The target is a cytosolic protein from Sporolactobacillaceae, or possibly one domain of it.

Target sequence: MGMMSKLSAFFNSHVETSERNEDETLRTHYYKTTKDKLMDGIQSLIASEERFSLLDASKERGEISVNVVRGKKGFLVITVVNVRPFKTSVDISFTVEKGMNLGYGQKMIRQFYQRLDKEYTFVGVGINEQ

Starting nanobody, numbered sequentially along the chain: QVQLVESGGGLVQAGGSLKVSCAASGRNVDIPVMAWFRQAPGKEREFVSGIRRSGVTIYADSVKGRFTISRDNTKNTVSLQMDSLKPEDTAVYYCAAAVRPRYSNTPEGYFDYWGQGTQVTVSS

The predicted pose of the binder on its target:
């Protein structure tokens, strides 16, 4: 595999949220709840959708790993961190198994956040939330 | 604007080691991918190594096993540890950052921001 093919795969197969993401819709979401409640709710959400297959969940690490088995197949990682009492962050990454995301991973992450925003008290994005 | 400043270049004997570093400043934005390129006299700039915020790395074949890229997301720094250096590693080493997705027909075209470079010279 040539260098251009390696770079294309490296750049175009992966999308993630982050605190200060250039894309405002991919900035880290914060919720007024506990890590354990969020982890439980996220696992229930995963179980409710045919396109997801749970691989692993660790409350100690705050990490949930998921195969996406329908549509653009790939791998989701959801990271849940309690940053202080009743303020818990959720970060999401997706890596497509083959090809390029072409907006698919971004859309999936936004939909996932939309689901969480309805179930929990959303308190902001990024480091400067209220 | 993201500003990238390299440091740590210098002269080293073949077989030796050197670490170059790059600090990102300016815009308060997370940087999904940071990378190192190099350009030897009379040659085209070439990709050396890249690293995602997650820690996943990529290396050019010519440096794999000898160079190690790392980053510190808290300090917005990326480093390249260069071991078992050879005279053919002599080049100006450039730091690069990509903050948004794009398609490119060249390795350089993936990157939004560039440092001014630091010289690494490997003597026999």
């Amino acid at each position: 595999m040539g260098m251009m093919s390696k770079l294309s795969a490296f750049f175009n197969s992966h999308v993630e949220t982050s605190e200060r993401n250039e894309d405002e819709t991919l900035r880290t979401h914060y919720y007024k709840t506990t890590k354990d409640k969020l982890m439980d709710g996220i696992q229930s959400l995963i179980a409710s959708e045919e396109r997801f297959s749970l691989l692993d969940a660790s409350k100690e690490r705050g990490e949930i790993s998921v195969n996406v088995v329908r549509g653009k197949k790939g791998f989701l990682v959801i990271t849940v961190v309690n940053v202080r009492p009743f303020k818990t962050s959720v970060d999401i990454s997706f890596t497509v198994e083959k090809g390029m995301n072409l907006g698919y991973g971004q859309k999936m992450i936004r939909q996932f956040y939309q689901r969480l925003d309805k179930e929990y008290t959303f308190v902001g994005v990024g480091i400067n939330e209220q | 604007q993201v500003q990238l400043v390299e440091s740590g270049g210098g002269l080293v004997q073949a077989g030796g080691s050197l670490k170059v570093s790059c600090a990102a400043s300016g815009r308060n934005v997370d940087i999904p991918v940071m990378a190192w390129f190099r350009q030897a006299p009379g040659k085209e700039r070439e990709f050396v190594s890249g690293i995602r915020r997650s820690g996943v790395t990529i290396y050019a074949d010519s440096v794999k096993g000898r160079f190690t890229i790392s980053r510190d997301n808290t300090k917005n720094t990326v480093s390249l540890q260069m071991d078992s250096l050879k005279p053919e590693d002599t080049a100006v080493y450039y730091c690069a950052a990509a903050v948004r997705p794009r398609y490119s027909n060249t390795p350089e075209g993936y990157f939004d921001y560039w440092g001014q470079g630091t010289q690494v010279t490997v003597s026999s």

All structures and binding changes here come from a computer model's predictions, and none has been measured.

In the binder's CDR1, Val29 rests against the target's Glu22. What happens when V29G removes its side chain?

Result: The variant ranks far worse than the starting design, which remains the current lead. The model cannot place it reliably on the target, perhaps because glycine leaves the loop too flexible to hold its shape.

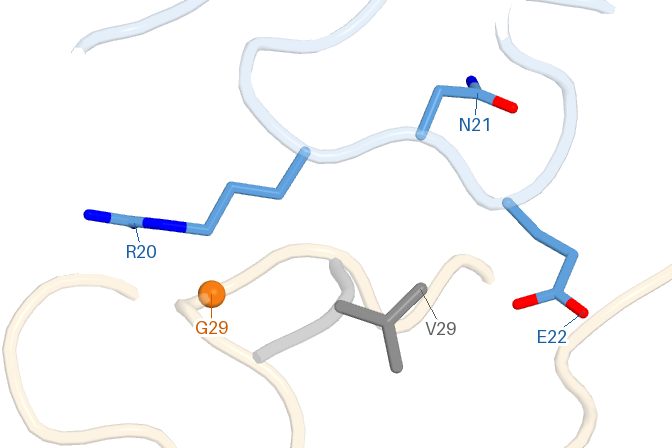
V29G laid onto the earlier design's pose, with the old side chain in gray, the new residue in orange, and target residues Arg20, Asn21 and Glu22 in blue. The close-ups each come from a single predicted structure, whose polar contacts are dashed; only those that persist from model to model count as bonds in the text.

Pro107, in the binder's CDR3, lies against Met4 and Leu7 of a target helix. How does the larger leucine of P107L fare?

Result: Predicted binding is about the same, so the change is not kept. Leucine meets the same residues, and binder Tyr110 gains a hydrogen bond to target Ser8. This hydrophobic patch seems to accept either side chain.

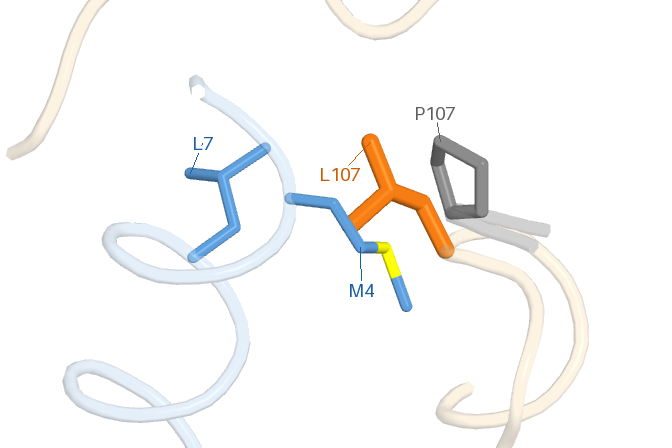
P107L with target residues Met4 and Leu7.

What if P107V puts a short, branched valine in place of that proline, beside the target's Met4 and Leu7?

Result: The predicted effect is again neutral, and proline stays. Valine keeps both contacts, while binder Tyr110 adds contact with target Met4 and Ser8, including a hydrogen bond to the serine. Extra contacts do not necessarily make a better design.

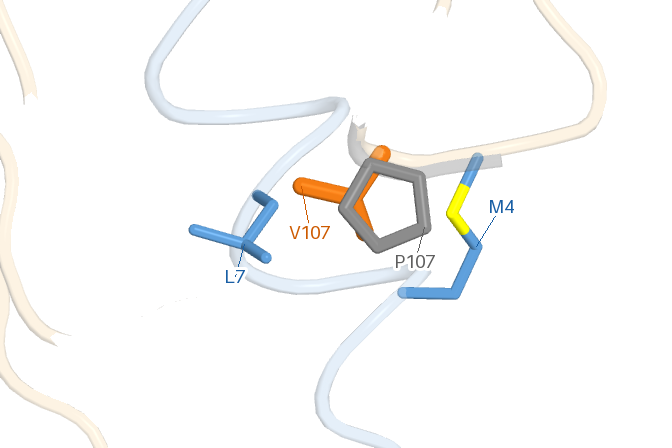
P107V with target residues Met4 and Leu7.

The binder's Arg52, in CDR2, hydrogen-bonds to the backbone of target Phe10 and leans on Phe10 and His14. What does R52K, which keeps the positive charge, do?

Result: It is expected to hurt badly, and it is discarded. No dependable binding pose emerges. Charge alone seems insufficient, probably because lysine lacks the flat guanidinium group that lets arginine donate hydrogen bonds while lying against rings.

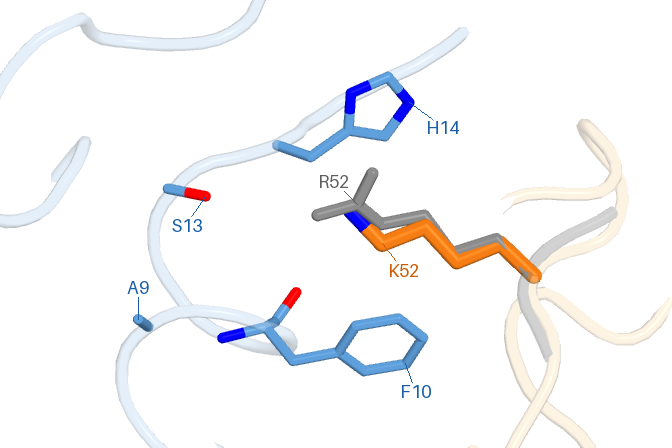
R52K laid onto the earlier design's pose, with target residues Ala9, Phe10, Ser13 and His14.

Thr106 in the binder's CDR3 only grazes the target's Met4. Does a negative charge here, through T106D, matter?

Result: The variant ranks level with the current lead and is not adopted. Aspartate also just brushes Met4, suggesting that the position is too peripheral for this swap to count.

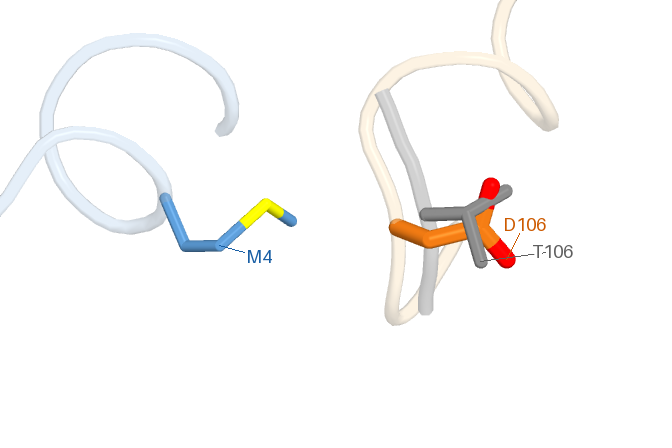
T106D with target residue Met4.

Back in CDR1, how does V29Q fare, replacing the valine next to target Glu22 with a longer, polar glutamine?

Result: This design is predicted to bind more weakly, so valine stays. Its placement on the target is uncertain. Together with the glycine result, this suggests that the loop benefits from a branched, hydrophobic side chain here.

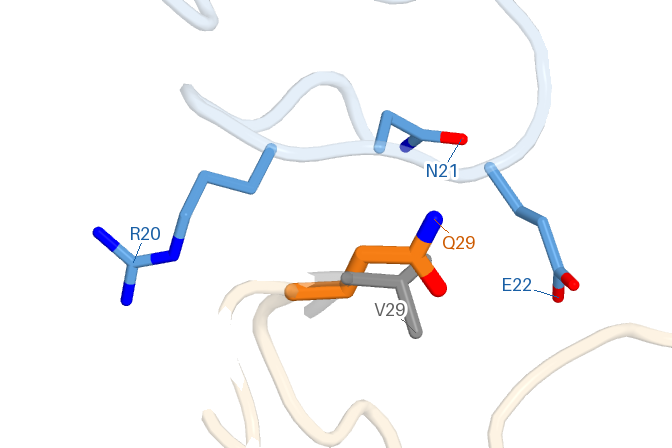
V29Q with target residues Arg20, Asn21 and Glu22.

The binder's Tyr110, in CDR3, sits against target Phe11. What follows when Y110F takes away its hydroxyl group?

Result: Predicted binding hardly moves, and the current lead stands. Phenylalanine touches the target's Met4, Leu7 and Ser8 as well as Phe11. The hydroxyl appears dispensable, and the wider contact brings no evident benefit.

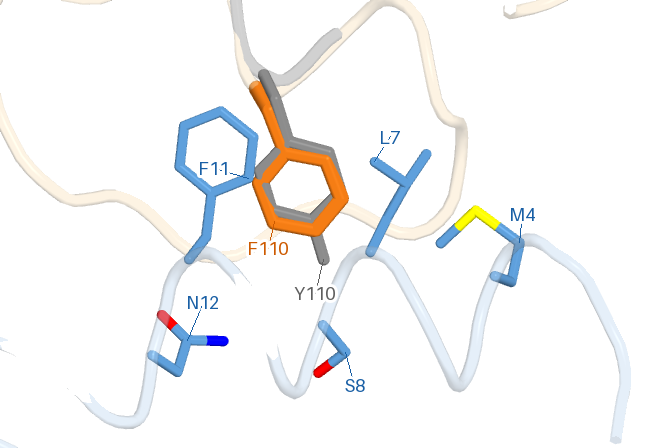
Y110F with target residues Met4, Leu7, Ser8, Phe11 and Asn12.

Arg27 in the binder's CDR1 forms a salt bridge with target Glu22. What is the effect of a small, uncharged residue, as in R27T?

Result: The ranking is essentially unchanged, and arginine is retained. Threonine makes no lasting contact with the target, so the bridge seems to contribute little, as is common when water competes for the charges.

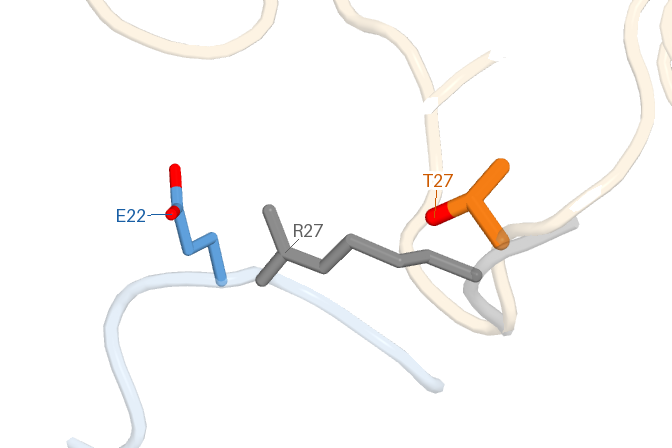
R27T with target residue Glu22.

The binder's Phe111, in CDR3, touches target Phe11. How does F111I, trading an aromatic ring for a branched aliphatic chain, turn out?

Result: It is predicted to bind more tightly and becomes the current lead. Ile111 still meets Phe11, while the binder's framework residue Phe47 now reaches that ring too, and binder Tyr110 touches target Asn12. The smaller side chain may let Phe11 settle more snugly among its neighbors.

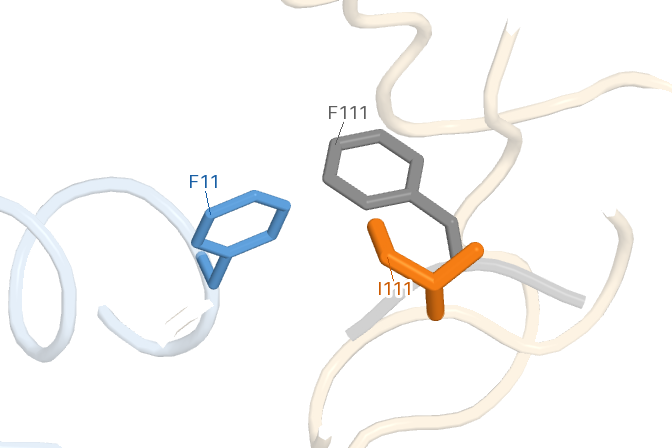
F111I with target residue Phe11.

Asp30 in the binder's CDR1 lies along a target loop, hydrogen-bonding to Ser18 and to the backbone of Glu19 and Arg20. Its own backbone also bonds with that of Arg20. What happens with the smaller polar residue of D30S?

Result: The predicted effect is strongly negative, and the change is dropped. The model finds no convincing pose. Serine's lone hydroxyl probably cannot replace a charged carboxylate that accepts several hydrogen bonds at once.

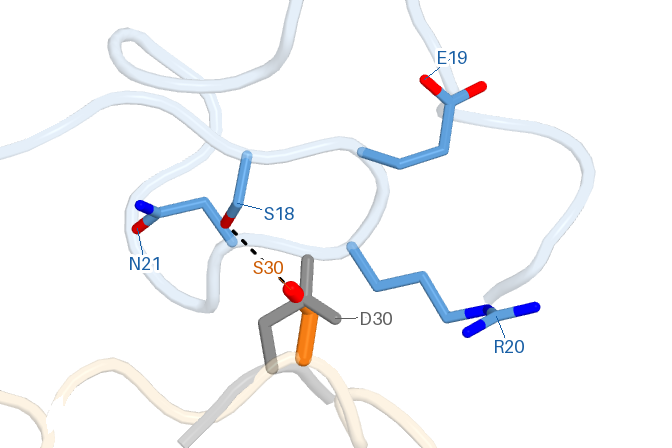
D30S with target residues Ser18, Glu19, Arg20 and Asn21.

The binder's Val33, also in CDR1, contacts the target's Phe10 and Phe11. Where does V33G rank?

Result: It ranks worse than the current lead and is set aside. Glycine has no stable contact with the target. Binder Phe47 also loses target Phe11, binder Tyr110 loses target Asn12, and the bridge from binder Arg27 to target Glu22 disappears. Valine likely helps seat the aromatic pair, and with it the wider interface.

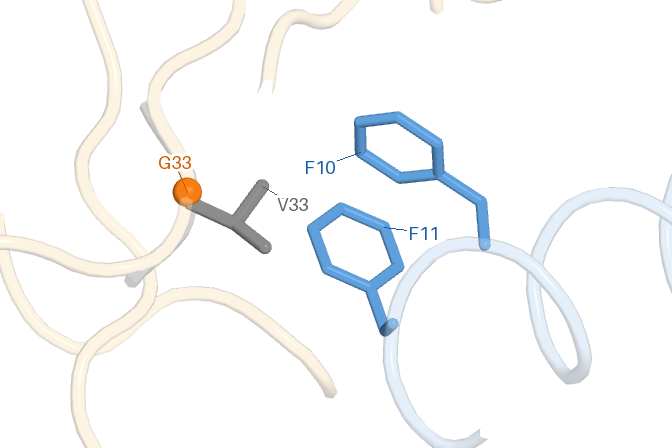
V33G with target residues Phe10 and Phe11.

Histidine can both donate and accept hydrogen bonds. What does D30H do in place of the aspartate that holds the target's Ser18, Glu19 and Arg20?

Result: It is predicted to diminish binding sharply, so Asp30 stays. As with serine, the complex cannot be modelled with confidence. Since both a smaller and a larger polar residue fall short, this loop appears to call for a compact carboxylate.

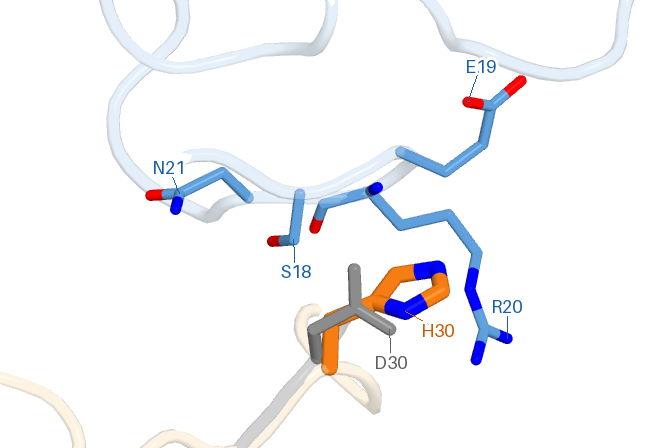
D30H laid onto the earlier design's pose, with target residues Ser18, Glu19, Arg20 and Asn21.

Nearby in CDR1, the binder's Asn28 rests on target Arg20. What comes of N28D, which adds a negative charge with almost the same shape?

Result: There is no real difference in rank, and the change is not carried forward. Aspartate keeps the contact and forms a salt bridge with Arg20, but the cost of drawing both charges out of water may cancel the gain.

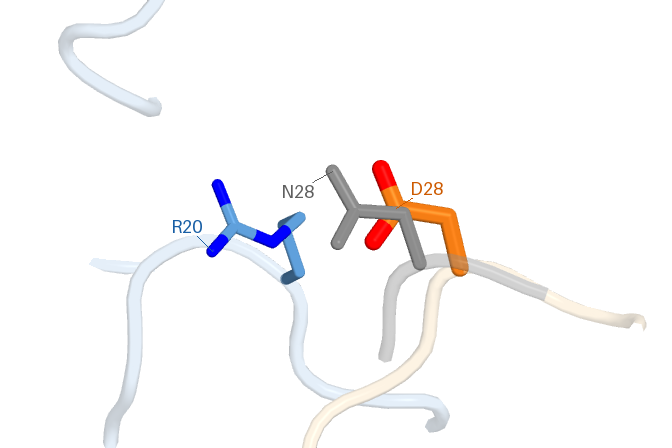
N28D with target residue Arg20.

V29I lengthens the CDR1 valine beside target Glu22 by one carbon. Does that shift the prediction?

Result: The change is expected to help, and it joins F111I in the current lead. Ile29 only skims target Arg20, and binder Tyr110 loses its contact with target Asn12, so the contacts do not explain the gain. Given the losses with glycine and glutamine, a larger branched hydrophobic residue may simply support CDR1 better.

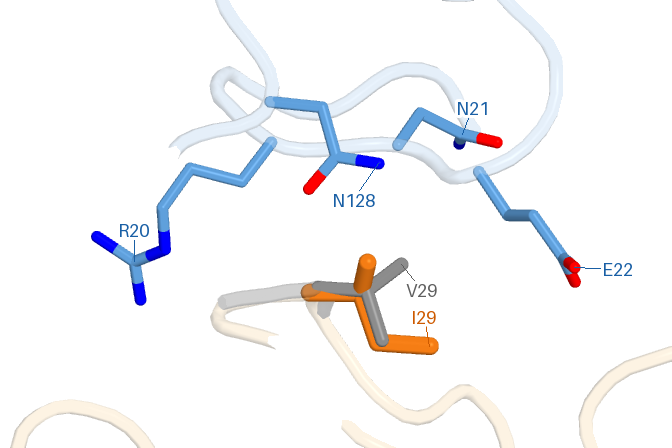
V29I with target residues Arg20, Asn21, Glu22 and Asn128.

In the current lead, Arg100 of CDR3 makes only glancing contact with target Glu22. What should we expect from R100P?

Result: The variant ranks far worse and is rejected. Proline reaches target Phe11, but binder Phe47 loses the target's Met3 and Phe11, and binder Ile58 also loses Met3. Proline restricts the backbone and may bend CDR3 in a way that shifts the binder on the helix.

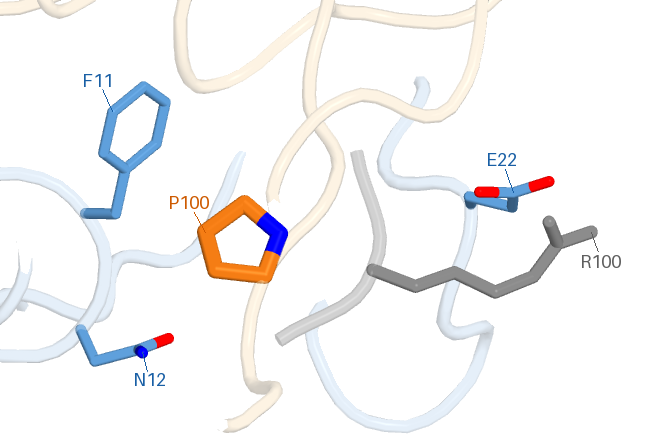
R100P with target residues Phe11, Asn12 and Glu22.

The binder's Tyr110 now hydrogen-bonds to target Ser8 and lies against Ser8 and Phe11. What happens when Y110N swaps this CDR3 ring for a small amide?

Result: It is predicted to boost binding greatly, making F111I+V29I+Y110N the current lead. Asn110 keeps only the Phe11 contact, but binder Tyr103 now meets the target's Asn12 and Asn101, and its backbone hydrogen-bonds to Asn12. The binder gives up hydrogen bonds from Arg52 to target Ser13 and from the Arg102 backbone to target Asn12, along with Phe47's contact with target Met3. Phenylalanine made no difference here in the starting design, so the likely benefit is that losing the bulky ring lets CDR3 rearrange.

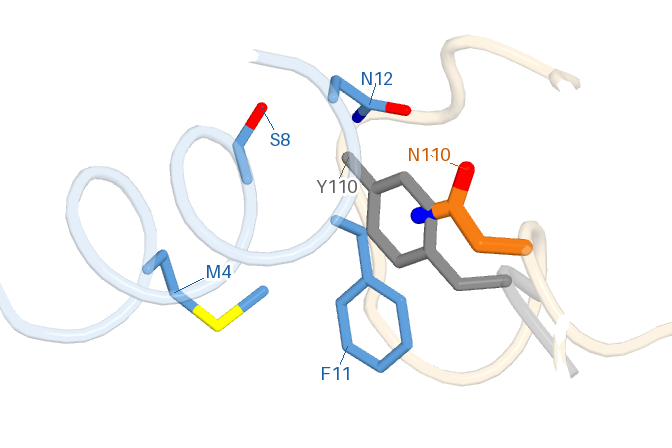
Y110N with target residues Met4, Ser8, Phe11 and Asn12.

Pro107 in the binder's CDR3 still sits on target Met4 and Leu7. How does P107W, with its broad indole ring, compare?

Result: This variant is predicted to bind much more weakly, and proline is kept. Tryptophan touches target Met3 as well as Met4 and Leu7, but binder Phe47 parts from target Phe11. Leucine and valine were tolerated in the starting design, which suggests that tryptophan is bulky enough to wedge the helix away.

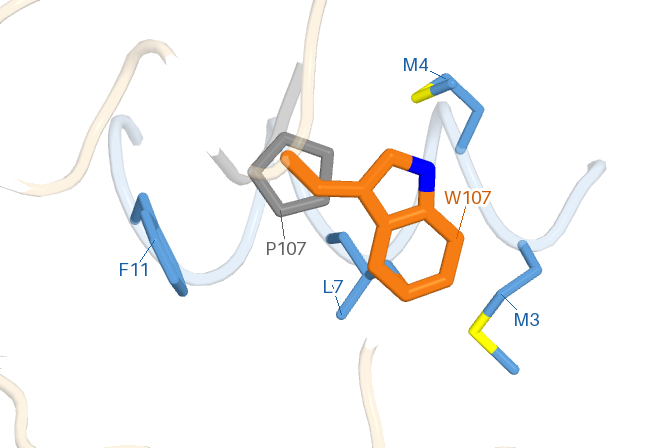
P107W with target residues Met3, Met4, Leu7 and Phe11.

The binder's Ser104, in CDR3, hydrogen-bonds through its backbone to target Asn12. What does the large side chain of S104W bring?

Result: The predicted effect is negative, and the current lead holds. The backbone bond survives, binder Arg52 regains its bond to target Ser13, and binder Pro107 reaches target Phe11. These contacts do not account for the loss, though tryptophan may suit the loop's shape less well.

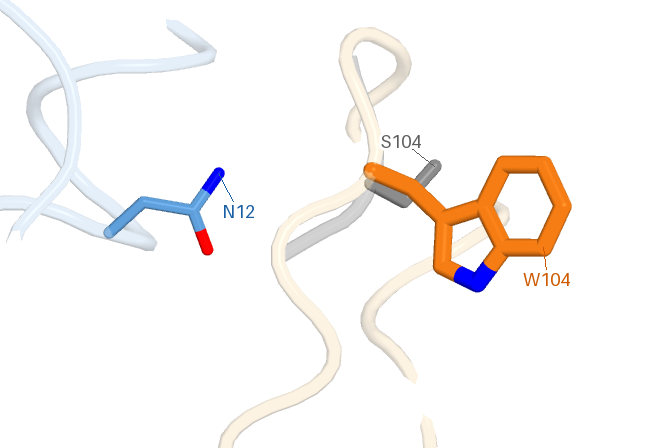
S104W with target residue Asn12.

The best design overall is V29I+Y110N+F111I, which ranks far better than the start and has a confidently predicted interface.

Final sequence: QVQLVESGGGLVQAGGSLKVSCAASGRNIDIPVMAWFRQAPGKEREFVSGIRRSGVTIYADSVKGRFTISRDNTKNTVSLQMDSLKPEDTAVYYCAAAVRPRYSNTPEGNIDYWGQGTQVTVSS

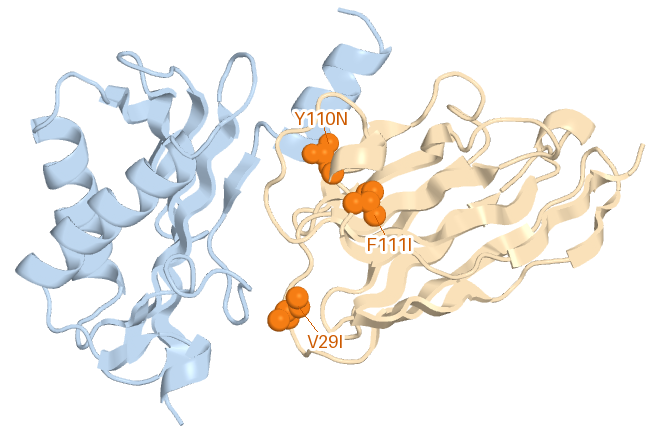
The whole final complex, with the target in pale blue, the binder in pale orange, and the side chains that differ from the start as orange spheres.

What, then, does this target want from a binder? The predictions favor a close hydrophobic fit around its helix, especially at Leu7, Phe10 and Phe11. The binder supplies this through Val33, Phe47, Ile58, Ala98, Pro107 and Ile111. Moderate size is preferred, with isoleucine over phenylalanine at 111 and asparagine over tyrosine at 110. In the final model, binder Tyr103 lies along the target's loop from Met100 to Gly103 and bonds to its Gln106, while the backbones of binder Tyr103 and Ser104 hold target Asn12.

The predictions also favor specific polar anchors on the binder: aspartate at 30 for the target's loop from Ser18 to Arg20, and arginine at 52 for its Phe10 and His14. Binder position 29 does best with a branched hydrophobic residue, particularly isoleucine. Salt bridges from binder positions 27 and 28 appear to matter little.

The predictions argue against replacing either anchor, even with a similar residue, and against giving the binder glycine at 29 or 33, glutamine at 29, proline at 100, or tryptophan at 104 or 107.